Target, a DUF982 domain-containing protein from Rhizobiaceae: MIEKWWQEPVVLELDGIGKYRTIRNTREAAECLLDTWPVHDGNAYKAAIRMCGHVLRGEQPVDYARQDFIAAAVEAFIHVRA

Starting antibody Fv: VH: QVQLQESGPGLVKPSETLSLTCTVSGFPVRSKFWHWVRQAPGKGLEWLGVILGGVFEAYNTPFTSRLTISVDTSKNQFSLKLSSVTAADTAVYYCARLNSSDGDHWGQGTLVTVSS VL: EIVLTQSPDFQSVTPKEKVTITCRASQSVDENLHWYQQKPDQSPKLLIKHASTLVSGIPSRFSGSGSGTDFTLTINSLEAEDAATYYCQQGLSAPATFGQGTKLEIK

Computed backbone of the complex, before any changes:
Amino acid sequence: MIEKWWQEPVVLELDGIGKYRTIRNTREAAECLLDTWPVHDGNAYKAAIRMCGHVLRGEQPVDYARQDFIAAAVEAFIHVRA
Amino acid sequence: QVQLQESGPGLVKPSETLSLTCTVSGFPVRSKFWHWVRQAPGKGLEWLGVILGGVFEAYNTPFTSRLTISVDTSKNQFSLKLSSVTAADTAVYYCARLNSSDGDHWGQGTLVTVSS
Amino acid sequence: EIVLTQSPDFQSVTPKEKVTITCRASQSVDENLHWYQQKPDQSPKLLIKHASTLVSGIPSRFSGSGSGTDFTLTINSLEAEDAATYYCQQGLSAPATFGQGTKLEIK
Repeated sequence: MIEKWWQEPVVLELDGIGKYRTIRNTREAAECLLDTWPVHDGNAYKAAIRMCGHVLRGEQPVDYARQDFIAAAVEAFIHVRA
Repeated sequence: QVQLQESGPGLVKPSETLSLTCTVSGFPVRSKFWHWVRQAPGKGLEWLGVILGGVFEAYNTPFTSRLTISVDTSKNQFSLKLSSVTAADTAVYYCARLNSSDGDHWGQGTLVTVSS
Repeated sequence: EIVLTQSPDFQSVTPKEKVTITCRASQSVDENLHWYQQKPDQSPKLLIKHASTLVSGIPSRFSGSGSGTDFTLTINSLEAEDAATYYCQQGLSAPATFGQGTKLEIK
């Protein structure tokens, strides 16, 4: 229920070739990283999880979770669309 | 199908700890925000807290000193412990997954009575 | 903490009439305002999410509107089965909060 909305969503190819999912806030990003992420042992993945926690607790700006989420997608070879 | 079921003692003595477990079926407990909500007889809904296992937890202000929510991924469960209970803690306790794309998921609720 | 205040606390209504229930937030929640229905001895049931999005399976006579601090739940043609208590709820920030409830009874 703690959304932490982003000014701009992140659209990424996660649900199959040519199939895109829109992530609009830190809550959705955290759930996405914990549920449907293809790899769980990368440095950017771990940093994204930790930053989502910080943002959800109000300790860091929401854009830091957005940035780290994108970095985790790049690390996992997930196509990110603006 | 996601299903939630509360379990635990229906009667707790004053000053003791109220302990409830929510068993989740149809979905892994580790990857969602799980809530506890209670309702005293004849009263409104009161949000208690939320957990995302290993990442985040938050508690309603009156409960920060005596409420703990935890996740057990091996049993696919999450739990509530409320210490130092009084008669004011008598309520129906619900576990819930809120804000899903297909609507919410709520347990059926379990009445806990605090009485000598 | 964001306080949600509903109006009215109680309303006795005639079937087929239009019913409105309001919810006012102590500070802006943008569209992060949800409406629940609860019948006696049942769990709450989500009707409207994000101010105005009707949940799948909920009758179209229910609608929601508003943004910021002022929100309305509308039942366009009341059915006997709509007798229940209605709650607004915000999940923008912790602690999540519920309104005090609005009880609807059938005349």

The site combined the target's N-terminal loop, Met1 to Trp5, with a helical surface bearing charged Arg27, Glu31, Asp35 and Arg57 and hydrophobic Leu34 and Leu56. The light chain faced the loop, and the heavy chain mainly the helices. Antibody residues are labelled heavy or light and numbered sequentially along each chain; unlabelled residues are the target's.

All structures and binding effects were computed, and none was measured. Each candidate was built on and compared with the baseline, the best design up to that point.

The first candidate, light L92D, replaced a CDR-L3 leucine that only grazed Met1, Ile2, Glu3 and Trp5. The edit was predicted to help binding and entered the baseline. Light Asp92 formed a salt bridge with Lys4 and a backbone hydrogen bond with Ile2. A carboxylate probably suited the neighbouring lysine better than a loosely packed hydrocarbon had.

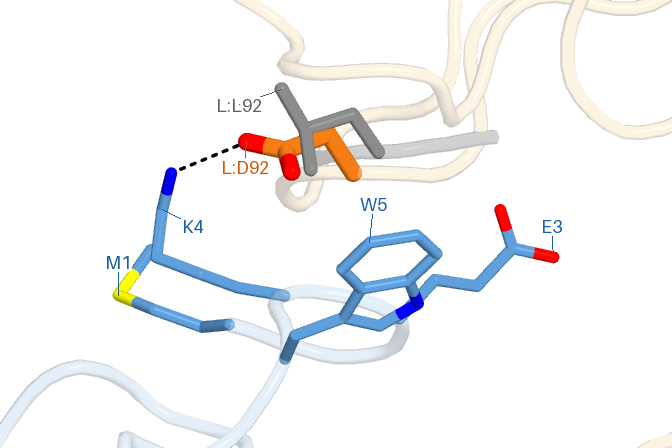
Light L92D, with the old side chain gray, the new one orange, and target Met1, Glu3, Lys4 and Trp5 blue. Dashes in these pictures mark polar contacts in a single prediction; the text goes by what most predictions agree on, which may be fewer bonds.

Heavy V55Y enlarged a CDR-H2 valine that lay against Leu34 and hydrogen-bonded through its backbone to Arg57. It left modelled binding about as it was. The tyrosine kept Leu34 but lost the Arg57 bond, a loss perhaps offset by new packing from heavy Phe33 and heavy Val50.

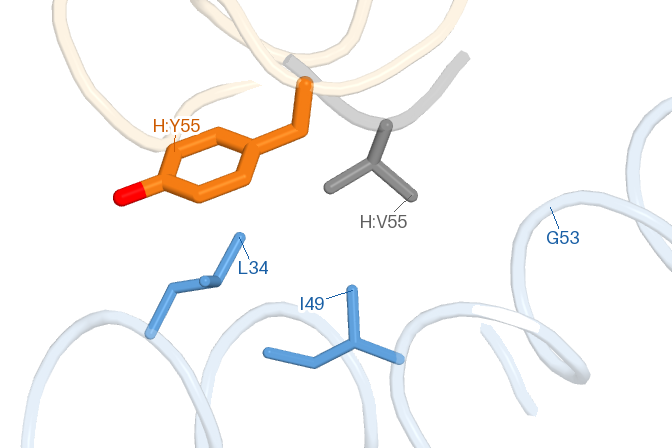
Heavy V55Y beside target Leu34, Ile49 and Gly53.

Heavy K32N + light H34T changed a lysine that brushed Glu31 and Asp35 and a histidine hydrogen-bonded to Glu3. Against the baseline, this candidate lost heavily on predicted affinity. Heavy Asn32 packed against Glu31, light Thr34 made no lasting contact, and the antibody shifted, giving up some packing on Leu34. Either edit could have caused the disruption.

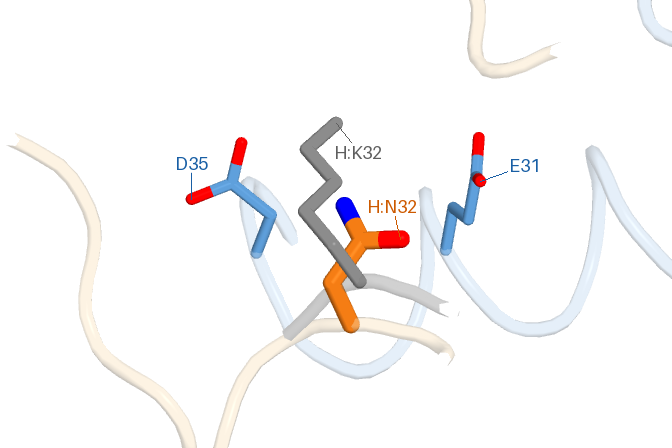
Heavy K32N beside target Glu31 and Asp35.

Light E31R + N32P + S93G altered a glutamate resting on Trp5, an asparagine hydrogen-bonded to the Glu3 backbone, and a serine skimming Met1. Together they hurt computed binding. Light Arg31 still met Trp5 and light Pro32 met Glu3, while light Gly93 had no stable partner. Proline cannot donate a hydrogen bond, and those from light His34 to Glu3 and light Asp92 to Ile2 also disappeared, suggesting a looser hold on the loop.

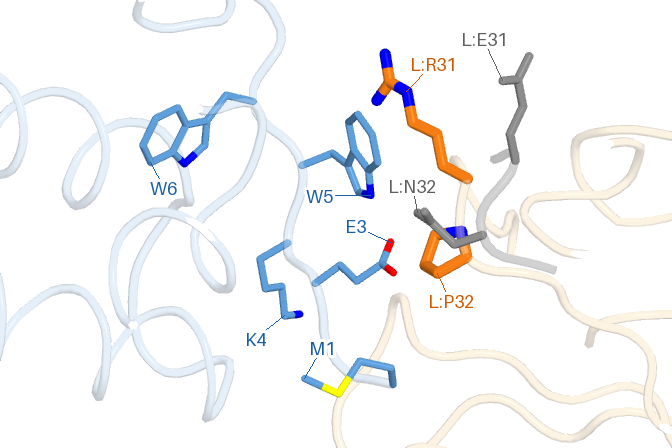
Light N32P + E31R with target Met1, Glu3, Lys4, Trp5 and Trp6.

Heavy F33K + light E31I + light A94V replaced a ring packed against Arg27, Glu31 and Leu56, the glutamate on Trp5, and an alanine on Ile2. The set greatly weakened predicted binding. In a shifted pose, heavy Lys33 paired with Glu3, light Ile31 scarcely reached Trp5, and light Val94 met Met1 and Arg57. Both heavy Lys33 and heavy Arg97 lay near Arg27, so crowded positive charge may have contributed.

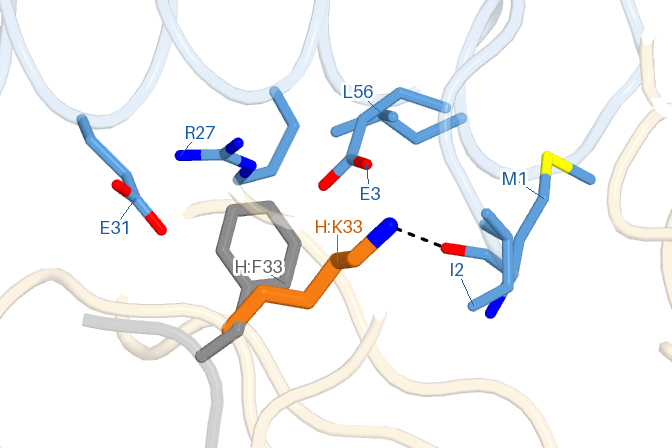
Heavy F33K with target Met1, Ile2, Glu3, Arg27, Glu31 and Leu56.

Heavy F56V + light D30Y + light S93Y changed a phenylalanine contacting Ile2, Leu56 and Arg57, an aspartate paired with Lys4, and the serine near Met1. The candidate roughly tied the baseline on modelled affinity. The pose moved and heavy Val56 made only glancing contacts, but light Tyr30 hydrogen-bonded to Lys4 and light Tyr93 packed against Met1. Gains on the loop may have balanced losses on the helices.

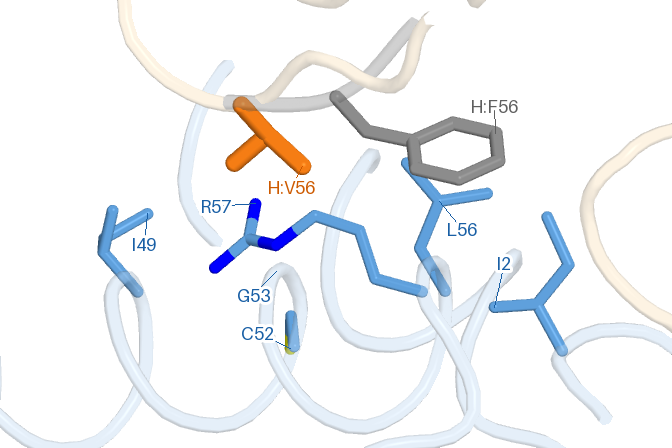
Heavy F56V among target Ile49, Cys52, Gly53, Leu56 and Arg57.

Light E31A trimmed the CDR-L1 glutamate resting on Trp5. This neither helped nor hurt predicted binding appreciably. The alanine made no persistent contact and nothing else changed, implying that this contact with Trp5 was dispensable.

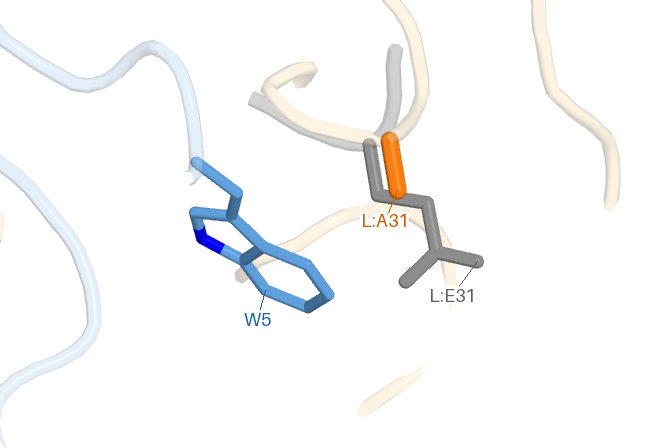
Light E31A beside target Trp5.

Light G91Y added a ring to a CDR-L3 glycine whose backbone hydrogen-bonded to that of Glu3. The edit weakened computed binding. The tyrosine packed against Ile2 and Glu3, but the hydrogen bond was gone, and the packing apparently could not replace it.

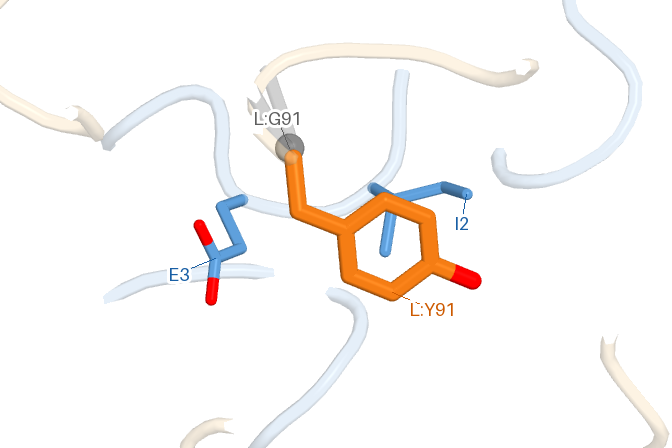
Light G91Y beside target Ile2 and Glu3.

Heavy S31T + light S28M replaced two serines, the first against Leu34 and Asp35, the second just reaching Lys4. Against the baseline, the pair won on predicted affinity, and both edits were carried forward. Each new residue kept its predecessor's partners, while heavy Phe33 gained Ala30 and heavy Val55 lost Leu34. These contacts did not explain the improvement.

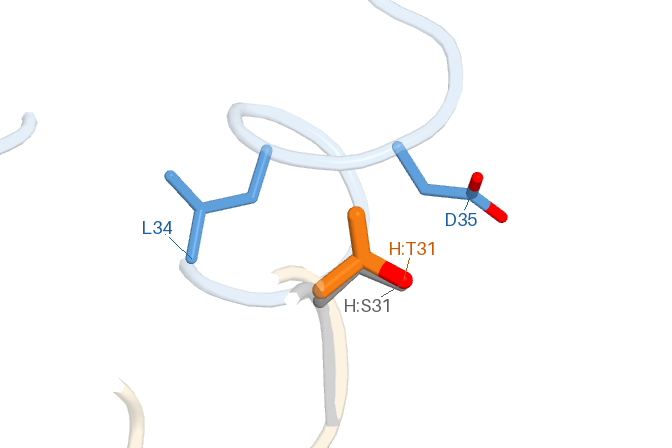
Heavy S31T beside target Leu34 and Asp35.

Heavy F33E + heavy G53H + light N32L changed the ring spanning Arg27, Ala30, Glu31 and Leu56, a glycine without stable contacts, and the asparagine bonded to Glu3. The combination helped modelled binding and became the baseline. Heavy Glu33 formed a salt bridge with Arg27 and kept a backbone bond to Glu31, heavy His53 grazed Leu34, and light Leu32 lay across Glu3, Lys4 and Trp5. Charge pairing and broader nonpolar coverage of the loop were both plausible contributors.

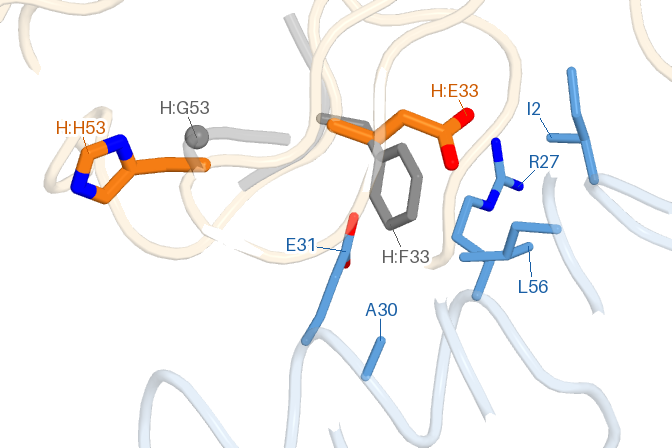
Heavy F33E + G53H with target Ile2, Arg27, Ala30, Glu31 and Leu56.

Heavy S101T + light S93E altered a CDR-H3 serine with no regular partner and a CDR-L3 serine brushing Met1 and Ile2. Predicted binding stayed essentially as it was. Heavy Thr101 reached Glu28, while light Glu93 remained in marginal contact. Both positions seemed peripheral.

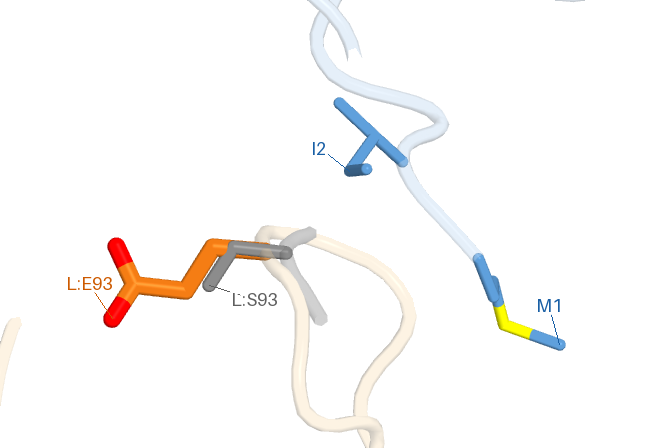
Light S93E beside target Met1 and Ile2.

Light G91S gave a small side chain to the glycine bonded to the Glu3 backbone. It came out about level with the baseline on computed affinity. Unlike tyrosine, serine preserved that bond, which probably explained why it was tolerated. It also packed against Met1 and Glu3, though heavy Glu33 lost its salt bridge.

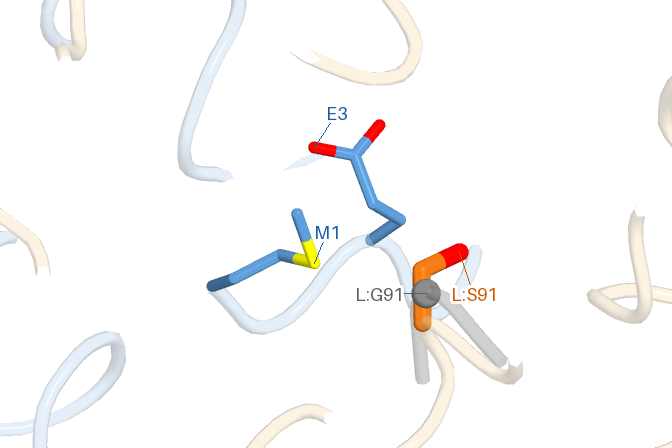
Light G91S beside target Met1 and Glu3.

Heavy T31S + E33F restored two starting residues, removing the threonine on Leu34 and Asp35 and the glutamate paired with Arg27. The reversal made no clear difference to predicted binding, and the baseline stood. Heavy Ser31 kept the same partners, and heavy Phe33 covered Ile2, Arg27, Ala30, Glu31 and Leu56. Broad aromatic packing could apparently stand in for the salt bridge. Unless the reversions offset each other, the earlier gains may have owed more to the accompanying edits.

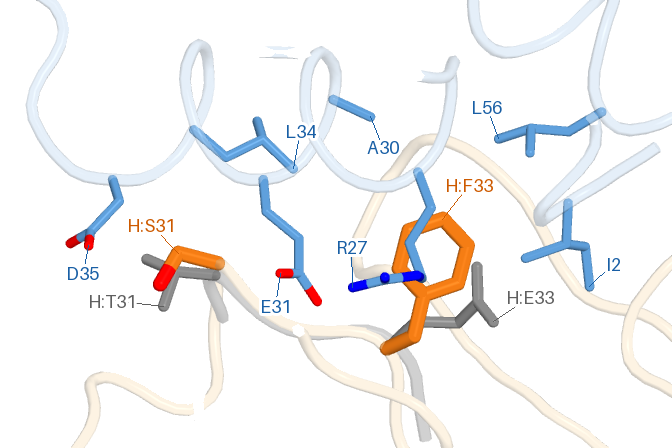
Heavy T31S + E33F with target Arg27, Glu31, Leu34, Asp35 and Leu56.

Heavy T31V + L52V + F56Y changed that same threonine, a leucine against Leu34, and the phenylalanine on Leu56 and Arg57. These edits sharply weakened modelled binding. Heavy Val31 retained only Asp35 and heavy Val52 hardly reached Leu34, although heavy Tyr56 kept its partners and hydrogen-bonded to the Met1 backbone. Poorer burial of Leu34 was a possible cause, but no edit was tested alone.

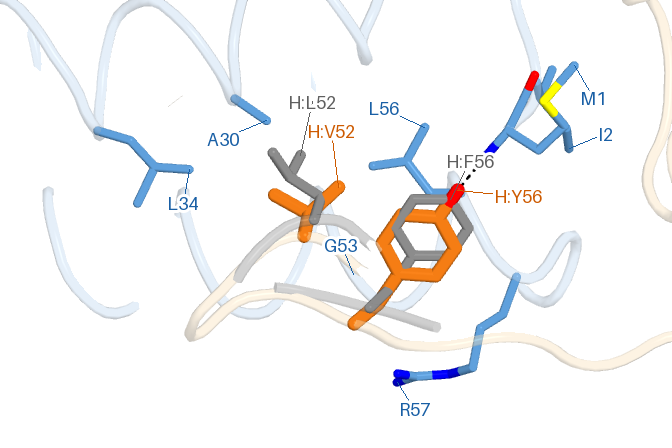
Heavy F56Y + L52V with target Met1, Leu34, Gly53, Leu56 and Arg57.

Heavy H35V + light G91I replaced a histidine then lacking stable contacts and the glycine bonded to Glu3. The candidate approximately matched the baseline on predicted affinity. Heavy Val35 stayed unengaged, while light Ile91 packed against Glu3 and kept the backbone bond. That bond therefore seemed to matter more than a small side chain.

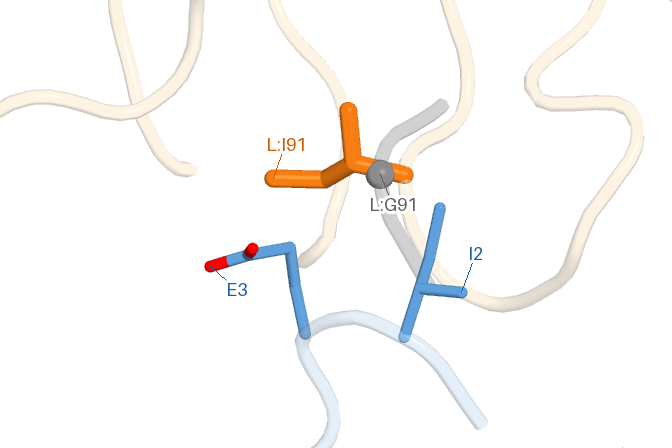
Light G91I beside target Ile2 and Glu3.

Heavy R97H shortened a CDR-H3 arginine that formed a salt bridge with Glu31. The edit hurt computed binding. Histidine, mostly uncharged at neutral pH, made no sustained contact, and heavy Asp102 now lay near Glu31. An attraction had probably given way to repulsion between carboxylates.

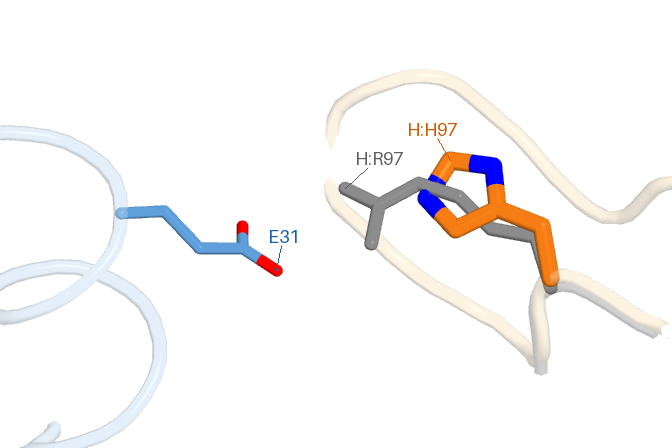
Heavy R97H beside target Glu31.

Heavy E33R + E57A replaced the glutamate paired with Arg27 and another that skimmed Arg57. The pair weakened predicted binding severely. The antibody could not be placed reliably, so its new contacts were unknown. Repulsion from Arg27 would fit the earlier result with lysine at heavy position 33, though neither substitution was isolated.

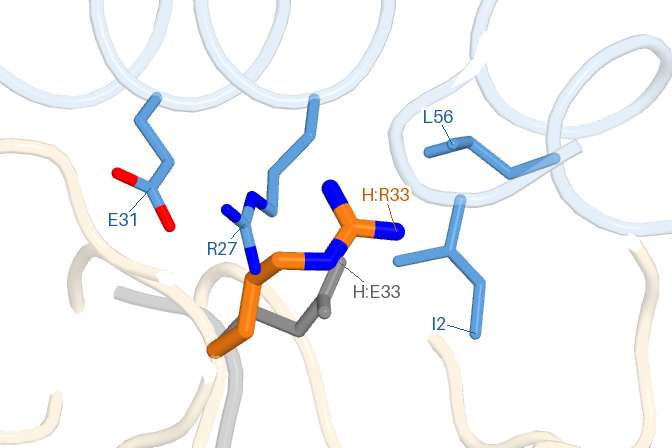
Heavy E33R, laid onto the baseline's pose, with target Ile2, Arg27, Glu31 and Leu56.

The best design overall carried heavy S31T + F33E + G53H and light S28M + N32L + L92D. Its interface was modelled with confidence, and its predicted binding was far better than that of the starting antibody.

Final antibody Fv: VH: QVQLQESGPGLVKPSETLSLTCTVSGFPVRTKEWHWVRQAPGKGLEWLGVILHGVFEAYNTPFTSRLTISVDTSKNQFSLKLSSVTAADTAVYYCARLNSSDGDHWGQGTLVTVSS VL: EIVLTQSPDFQSVTPKEKVTITCRASQMVDELLHWYQQKPDQSPKLLIKHASTLVSGIPSRFSGSGSGTDFTLTINSLEAEDAATYYCQQGDSAPATFGQGTKLEIK

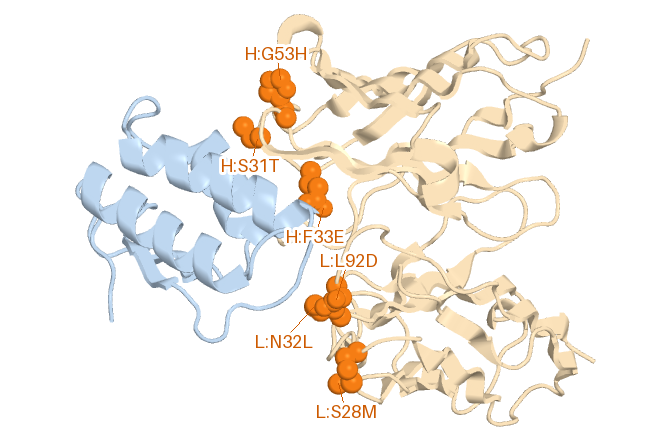
The final complex, with the target pale blue, the antibody pale orange, and side chains changed from the start as orange spheres.

On the target's N-terminal loop, the predictions favored aspartate at light 92, facing Lys4 alongside light Asp30, and backbone hydrogen bonds from light 91 and light 92 to Glu3 and Ile2, respectively. Glycine, serine and isoleucine all served at light 91. Leucine at light 32, covering Glu3 to Trp5, was favored as part of a combined change, whereas light 31 and light 93 tolerated some variation.

On the helices, the predictions favored arginine at heavy 97 to pair with Glu31, and either glutamate or phenylalanine at heavy 33 against Arg27. Heavy Thr31, heavy Leu52, heavy Val55 and heavy Phe56 covered the hydrophobic surface around Leu34 and Leu56. The clearest things to avoid were removing the heavy Arg97 salt bridge and breaking the light 91 backbone bond with tyrosine. Combined edits also argued, less directly, against positive charge at heavy 33, proline at light 32, heavy K32N together with light H34T, and thinner packing around Leu34.